A glutamate projects from a helix of 7,8-dihydroneopterin aldolase from Elstera, offering its charged tip to the backbone of a modelled nanobody. That enzyme is our target, and the nanobody is our binder. Every structure and every effect on binding here is computed, and none is measured.

The target sequence: MPLRPTQGLRRLYVHDLEMMADIGVYPEEKGVLQPIAVSVDLLVMETEPGADDLAAVVCYATLADEIRSLVTGTRVNLVETLADRIARLCLADGRVRTARVRVEKRAVMPDARAVGVEIERSAP

The starting nanobody: QVQLVESGGGLVQPGGRLRLSCAASGFTFSKTSMQWYRQSPGTERELVAAITGVLGFIDYGDSVKGRFTISRDNAKTTVYLEMNSLKPEDTATYYCSAYEKERHYWGRGTQVTVSS

Predicted structure:
Amino acid sequence: MPLRPTQGLRRLYVHDLEMMADIGVYPEEKGVLQPIAVSVDLLVMETEPGADDLAAVVCYATLADEIRSLVTGTRVNLVETLADRIARLCLADGRVRTARVRVEKRAVMPDARAVGVEIERSAP
Amino acid sequence: QVQLVESGGGLVQPGGRLRLSCAASGFTFSKTSMQWYRQSPGTERELVAAITGVLGFIDYGDSVKGRFTISRDNAKTTVYLEMNSLKPEDTATYYCSAYEKERHYWGRGTQVTVSS
């Protein structure tokens, strides 16, 4: 469910970012890449008017690249661990106030589209 | 050609400290995610620390959080690992890694031995 922005915030999102990840606790999963999908939904402080400039906004393309880099550059046992890392990455930009992150494993159960977790974290 | 050269390993007593360096070349360093991994004989490589290129996001393995610090110097195209409060369990070959264009590149590694 998407975040609803309040006054002074805007919603920025990347949904169903697909990638291959080394993830899972079972021995047969270790070292074997699995398809996952990552979705992030952010509430971001609005920038000042008059700045039609990439530097004035949170860049979703940079964020997607950084998420891919984090996921593919590391191995985790649990989707929950990965979701937490992605949330912390999103919140590292001080303009991001809330991050909702969903991580789905898409090849675990033949009769399910996906299994996964969704978490929400807020900046202090 | 991507090159990663680690240095700074050695023998140190428990509770000691070391600083590892990884000199990098052959790619756009400032935009590239860098990692430190380690491996003891008979075990799989494990992530020690990661730092992303553009946003500078940092993450650590649970066993080293609070004791190790990753940093990068884009002018010197070098990534560092400050290791404090070293324990015998930290004994391993430490590898620098770069994630570039959906590939991992690895250095040859530097040995860290923590022993009395």

Numbering runs sequentially along each chain, without an antibody scheme. The glutamate is the target's Glu66, and the binder meets it with its CDR2 loop. The same loop reaches the target's Leu70, Leu89, Arg85 and Arg88, while CDR3 lies against the target's Ser69, Thr72 and Gly73. Each mutant makes one substitution in the running best, which is initially the starting design.

## Gly53Asp

The binder's Gly53, in CDR2, only grazes the target's Glu66. Following Gly53Asp, how does binding compare with the running best?

Prediction: It is far worse. The model cannot place the mutant confidently. Aspartate probably brings unwelcome negative charge toward the glutamate, and the loop may also need glycine's flexibility.

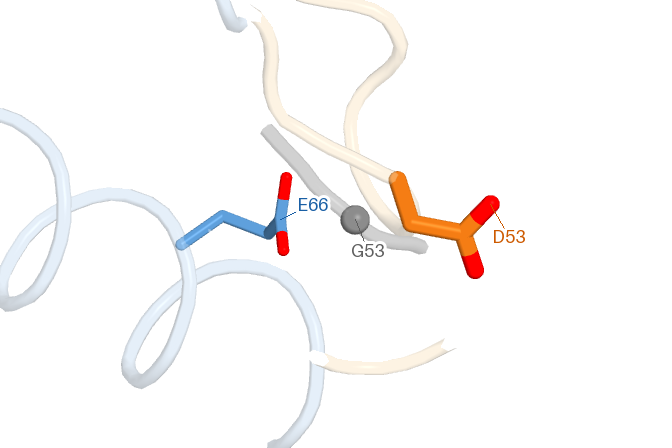
Gly53Asp laid onto the earlier pose, with the old residue in gray, the new side chain in orange and the target's Glu66 in blue. Each close-up shows one of several predicted models, with close polar atoms joined by dashes; only those that persist from model to model count as bonds in the text.

## Tyr99Asp

In CDR3, the binder's Tyr99 rests against the target's Ser69 and Thr72 and hydrogen-bonds to the threonine. Does Tyr99Asp do anything to binding?

Prediction: Yes, it weakens it greatly. No reliable pose emerges. A short, charged side chain likely cannot cover the surface that the tyrosine does.

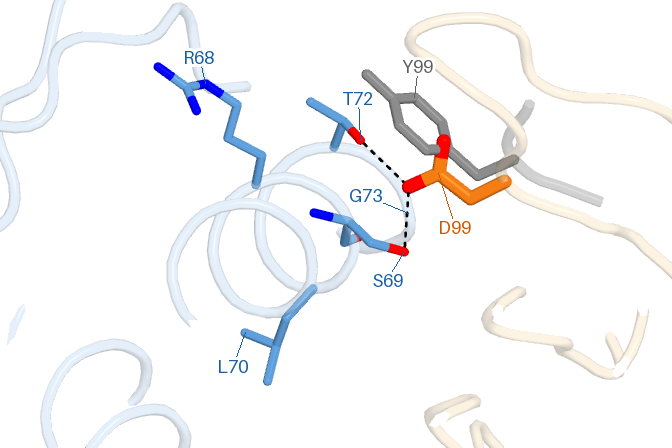
Tyr99Asp with the target's Arg68, Ser69 and Thr72.

## His104Asn

The binder's His104, also in CDR3, leans on the target's Gly73. Would His104Asn make a stronger or weaker binder?

Prediction: Neither; it is comparable. Asparagine hydrogen-bonds to the backbone of the target's Thr72, which may roughly offset the lost packing. The running best keeps histidine.

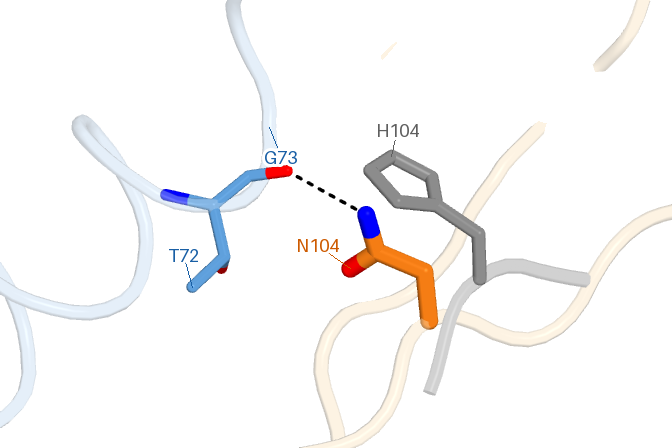
His104Asn beside the target's Thr72 and Gly73.

## Thr52Asn

The binder's Thr52, in CDR2, both touches and hydrogen-bonds to the target's Glu66. Is binding better after Thr52Asn, or not?

Prediction: No, it is much worse. The mutant's position on the target becomes uncertain. Asparagine can donate hydrogen bonds too, but its different reach and shape may be a poor match here.

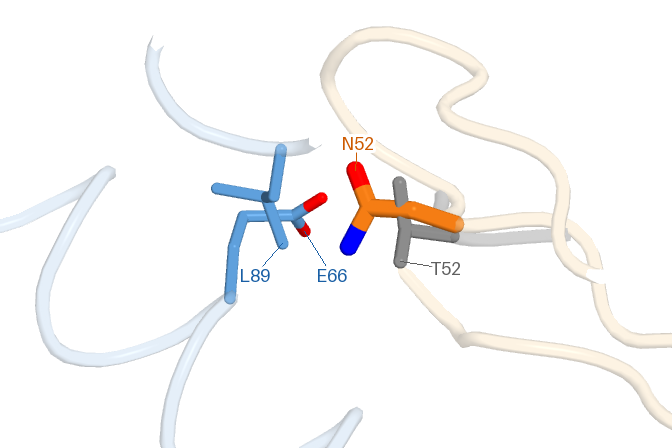
Thr52Asn laid onto the earlier pose, near the target's Glu66 and Leu89.

## Phe57His

The binder's Phe57, in CDR2, nestles against the target's Leu70, Arg88 and Leu89. Does the Phe57His mutant retain less affinity than the running best?

Prediction: Yes, far less. The model finds no convincing arrangement. Histidine's smaller, more polar ring is probably a poor partner for the greasy leucines.

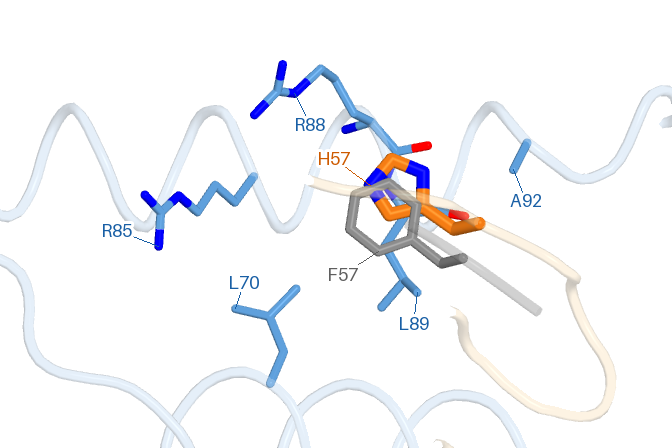
Phe57His among the target's Leu70, Arg88 and Leu89.

## Leu55Gly

The binder's Leu55, in CDR2, contacts the target's Thr62 and Glu66, and its backbone hydrogen-bonds to the glutamate. How does Leu55Gly compare with the running best?

Prediction: It binds much worse. No dependable complex results. Glycine keeps the backbone donor but removes the packing side chain, and it may loosen the loop as well.

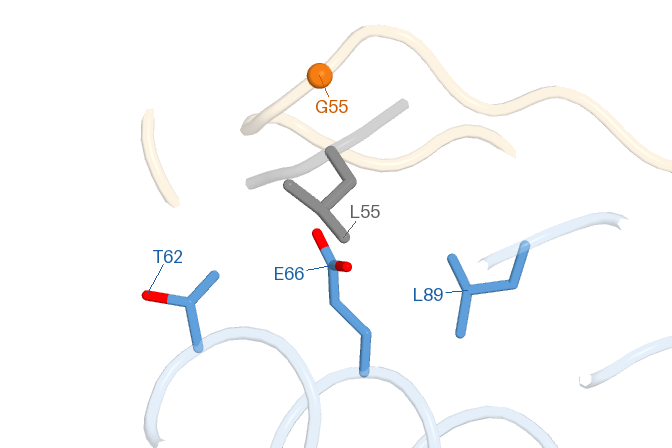
Leu55Gly with the target's Thr62, Glu66 and Leu89.

## Thr52Ile

Back at the binder's Thr52, the hydroxyl hydrogen-bonds to the target's Glu66. Does Thr52Ile affect binding?

Prediction: Yes, it weakens it sharply. The pose is no longer trustworthy. Isoleucine is branched like threonine but is larger and lacks the hydroxyl. Together with the asparagine result, this suggests that both size and hydrogen bonding matter.

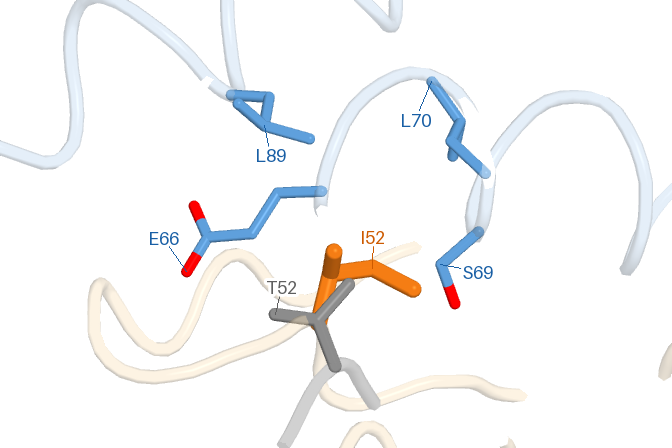
Thr52Ile near the target's Glu66, Leu70 and Leu89.

## His104Tyr

The binder's His104 sits against the target's Gly73. With His104Tyr, would you call the result a stronger or weaker binder?

Prediction: Much stronger, and this mutant becomes the running best. Tyr104 packs against the target's Thr72 and hydrogen-bonds to it, and also to the backbone of the target's Ser69 and Gly73. A long ring tipped with a hydroxyl plausibly combines packing and polar contacts in a way that histidine and asparagine cannot.

Other contacts shift too. The binder's Gly53 gains a backbone hydrogen bond to the target's Glu66. The target's Arg68 now touches the binder's Tyr99 and forms a salt bridge with the binder's Glu102. Meanwhile, the binder's Leu55 and Tyr99 stop packing against the target's Thr62 and Thr72, respectively.

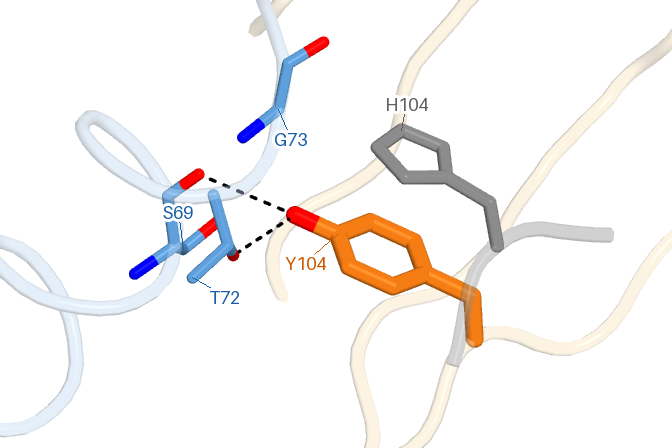
His104Tyr with the target's Ser69, Thr72 and Gly73.

## Asp59Ile

In the running best, the binder's Asp59, in CDR2, lies against the target's Arg85 and forms a salt bridge with it. Does Asp59Ile improve binding?

Prediction: No, it makes it far worse. Isoleucine touches the target's Leu70 and Arg85 but cannot pair with a charge, which is the likely cost. CDR3 also shifts: the binder's Tyr99 trades the target's Arg68 and Ser69 for Thr72, and the binder's Glu102 loses its salt bridge.

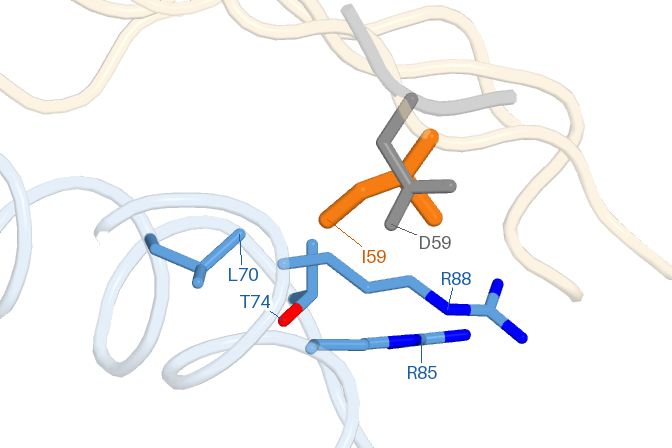
Asp59Ile with the target's Leu70, Arg85 and Arg88.

## Phe57Ile

The ring of the binder's Phe57 lies on the target's Leu70, Arg88 and Leu89. Does Phe57Ile leave the binder with less affinity?

Prediction: Yes, much less. The model settles on no clear pose. Since isoleucine is also hydrophobic, the patch seems to need the breadth of a flat ring as well as a greasy surface.

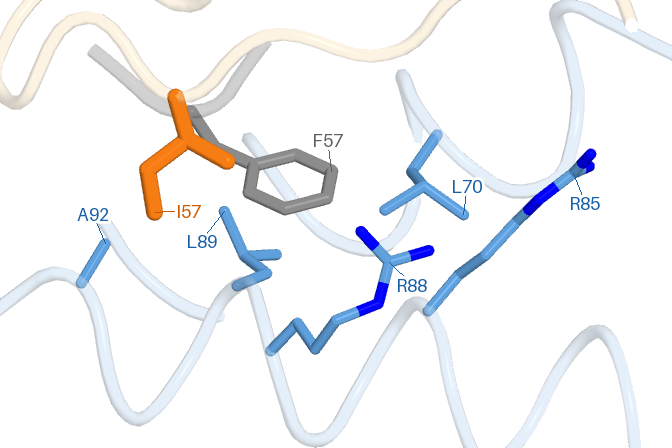
Phe57Ile laid onto the earlier pose, among the target's Leu70, Arg88 and Leu89.

## Glu102Arg

The binder's Glu102, in CDR3, forms a salt bridge with the target's Arg68. Following Glu102Arg, how does the mutant compare with the running best?

Prediction: It binds better, and becomes the new running best. Arg102 packs against the target's Arg68, putting like charges close together. Arginines can stack their flat ends, especially where water screens the charge, but the contacts alone do not explain why this beats a salt bridge.

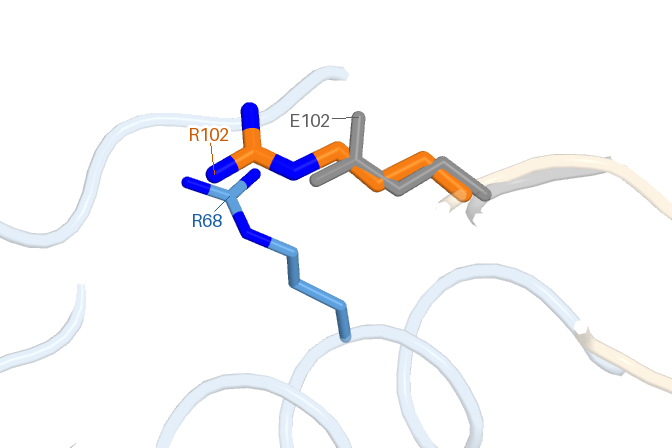
Glu102Arg next to the target's Arg68.

## Tyr99Phe

The binder's Tyr99 now rests on the target's Arg68 and Ser69. Does Tyr99Phe make any difference to binding?

Prediction: Yes, it weakens it severely. The mutant cannot be placed with confidence. Only the hydroxyl is removed, so that group appears to matter, although the tyrosine's packing contacts do not reveal why.

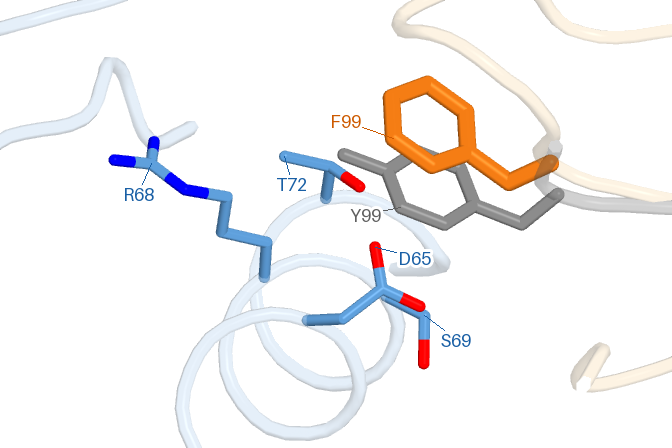
Tyr99Phe laid onto the earlier pose, near the target's Asp65, Arg68, Ser69 and Thr72.

## Phe57Tyr

The binder's Phe57 still covers the target's Leu70, Arg88 and Leu89. Is the Phe57Tyr mutant a stronger or weaker binder?

Prediction: Neither; it is about the same. Tyrosine touches the same target residues, probably because it preserves the broad ring that histidine and isoleucine lack. The running best keeps phenylalanine.

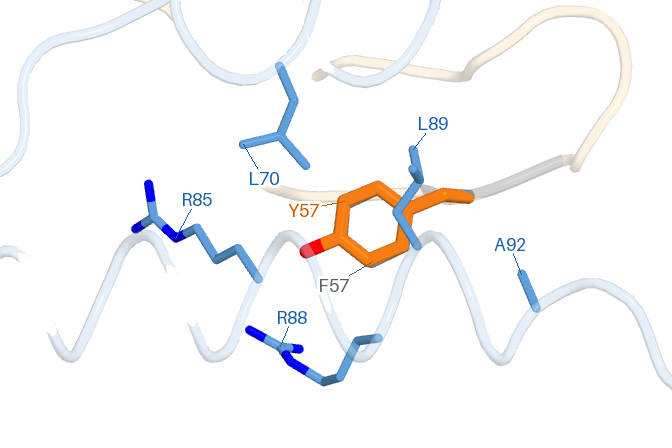
Phe57Tyr against the target's Leu70, Arg88 and Leu89.

## Tyr99Arg

The binder's Tyr99 has the target's Arg68 and Ser69 as its packing partners. Is binding better after Tyr99Arg, or not?

Prediction: No, it is far worse. No credible pose appears. Charge repulsion from the target's Arg68 may contribute, but aspartate and phenylalanine also fare badly, pointing to a need for tyrosine's particular shape and hydroxyl.

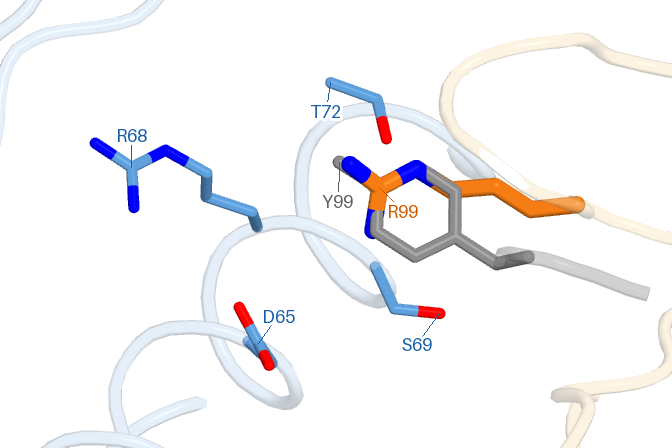
Tyr99Arg with the target's Asp65, Arg68, Ser69 and Thr72.

## Ser33Arg

The binder's Ser33, in CDR1, hydrogen-bonds to the target's Ser69 in the starting design, but now just brushes Ser69 and Glu66. Does the Ser33Arg mutant retain less affinity?

Prediction: Yes, far less. The docking becomes uncertain. Although arginine could in principle pair with the glutamate, it may be too bulky for this spot.

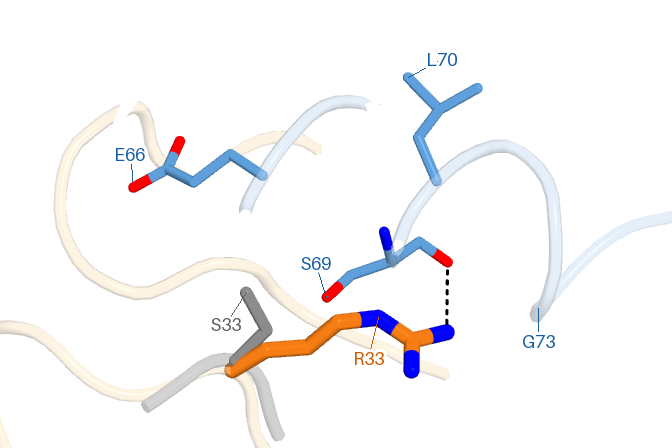
Ser33Arg near the target's Glu66, Ser69 and Leu70.

## Tyr104Pro

The binder's Tyr104 hydrogen-bonds to the target's Ser69, Thr72 and Gly73, and packs against the threonine. How does Tyr104Pro compare with the running best?

Prediction: It binds far worse. Proline still touches the target's Thr72, but the hydrogen bonds vanish, and its rigid backbone may distort CDR3. Gains elsewhere, including a salt bridge from the binder's Asp59 to the target's Arg88, apparently do not compensate.

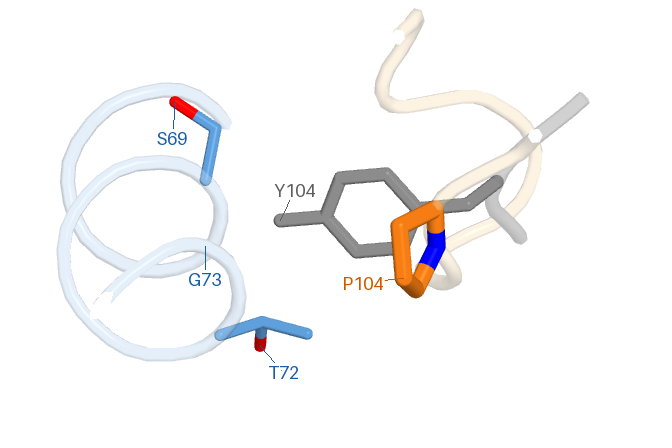
Tyr104Pro beside the target's Ser69, Thr72 and Gly73.

## Thr52Lys

The binder's Thr52 hydrogen-bonds to the target's Glu66 and now packs against both Glu66 and Leu89. Does Thr52Lys change binding at all?

Prediction: Yes, it weakens it greatly. The model offers no firm placement. Lysine complements the glutamate's charge but is probably too long. Like asparagine and isoleucine, it suggests a snug space suited to a small hydroxyl-bearing residue.

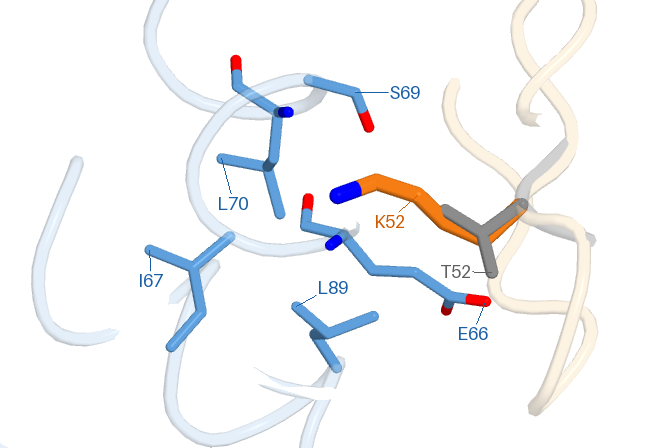
Thr52Lys laid onto the earlier pose, near the target's Glu66, Leu70 and Leu89.

## Asp59Asn

The binder's Asp59 holds its salt bridge with the target's Arg85. Would Asp59Asn give a stronger or weaker binder?

Prediction: Much weaker. The modelled complex is unreliable. Asparagine keeps nearly the same shape while dropping the charge, so this result and the isoleucine one both suggest that the charge is what counts.

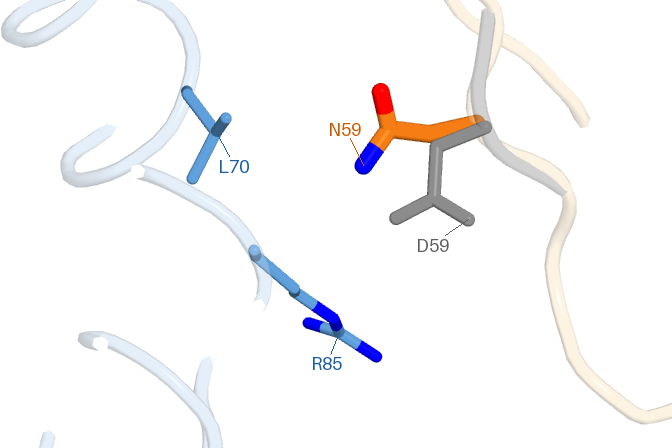
Asp59Asn laid onto the earlier pose, with the target's Leu70 and Arg85.

## Ser33Ala

The binder's Ser33 makes only glancing contact with the target's Glu66 and Ser69. Does binding improve with Ser33Ala?

Prediction: No, it is much worse. No well-defined pose is found. Such light contacts do not explain the loss. Since both a larger and a smaller side chain fare badly, serine may supply a compact hydroxyl that supports the local structure.

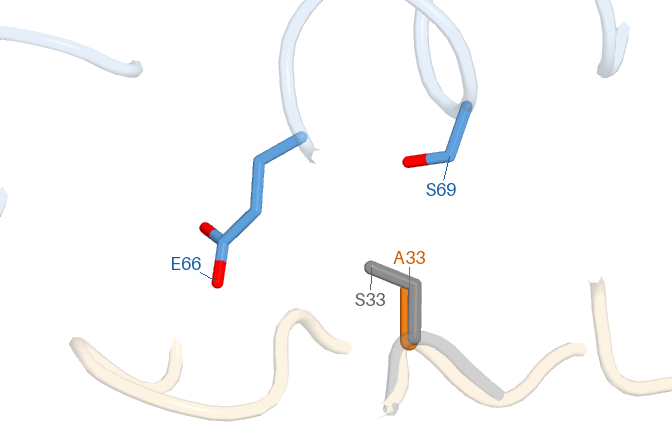
Ser33Ala laid onto the earlier pose, near the target's Glu66 and Ser69.

## What the target wants

The overall best design carries His104Tyr and Glu102Arg. It has a confidently modelled interface and is predicted to bind far better than the starting nanobody.

Its sequence: QVQLVESGGGLVQPGGRLRLSCAASGFTFSKTSMQWYRQSPGTERELVAAITGVLGFIDYGDSVKGRFTISRDNAKTTVYLEMNSLKPEDTATYYCSAYEKRRYYWGRGTQVTVSS

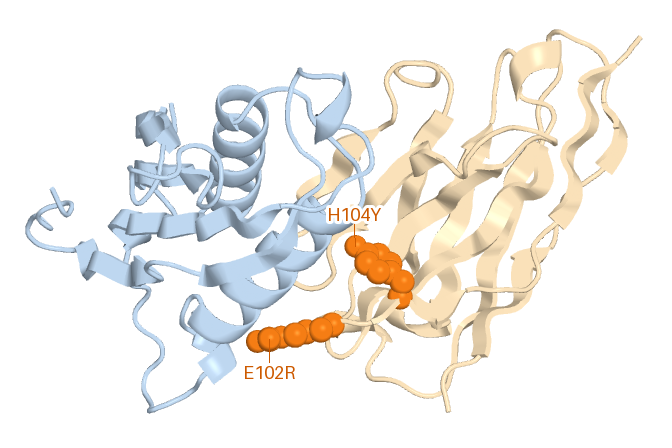
The whole final complex, with the target in pale blue, the binder in pale orange and the side chains changed by His104Tyr and Glu102Arg as orange spheres.

The predictions favor a CDR2 that cradles the target's Glu66, using the hydroxyl of the binder's Thr52 and the backbone of its Gly53, Val54 and Leu55. They favor keeping the small glycine and the leucine's packing side chain. Binder position 57 needs a broad aromatic ring, phenylalanine or tyrosine, over the target's Leu70, Arg88 and Leu89. Binder position 59 needs a negative charge facing the target's Arg85.

In CDR3, the predictions favor tyrosine at 99, against the target's Arg68 and Ser69, and tyrosine at 104, where it reaches the target's Ser69, Thr72 and Gly73. Arginine is preferred to glutamate at binder position 102, despite the neighboring positive charge. The framework's Tyr37 and Leu47 also contact the target, at Gly73 and Thr74, but remain untested.

On the binder, the predictions argue against an acid at 53, long positive side chains at 33, 52 or 99, and proline at 104. They also warn against changes that look mild, such as dropping the hydroxyl of Ser33 or Tyr99, or neutralizing Asp59.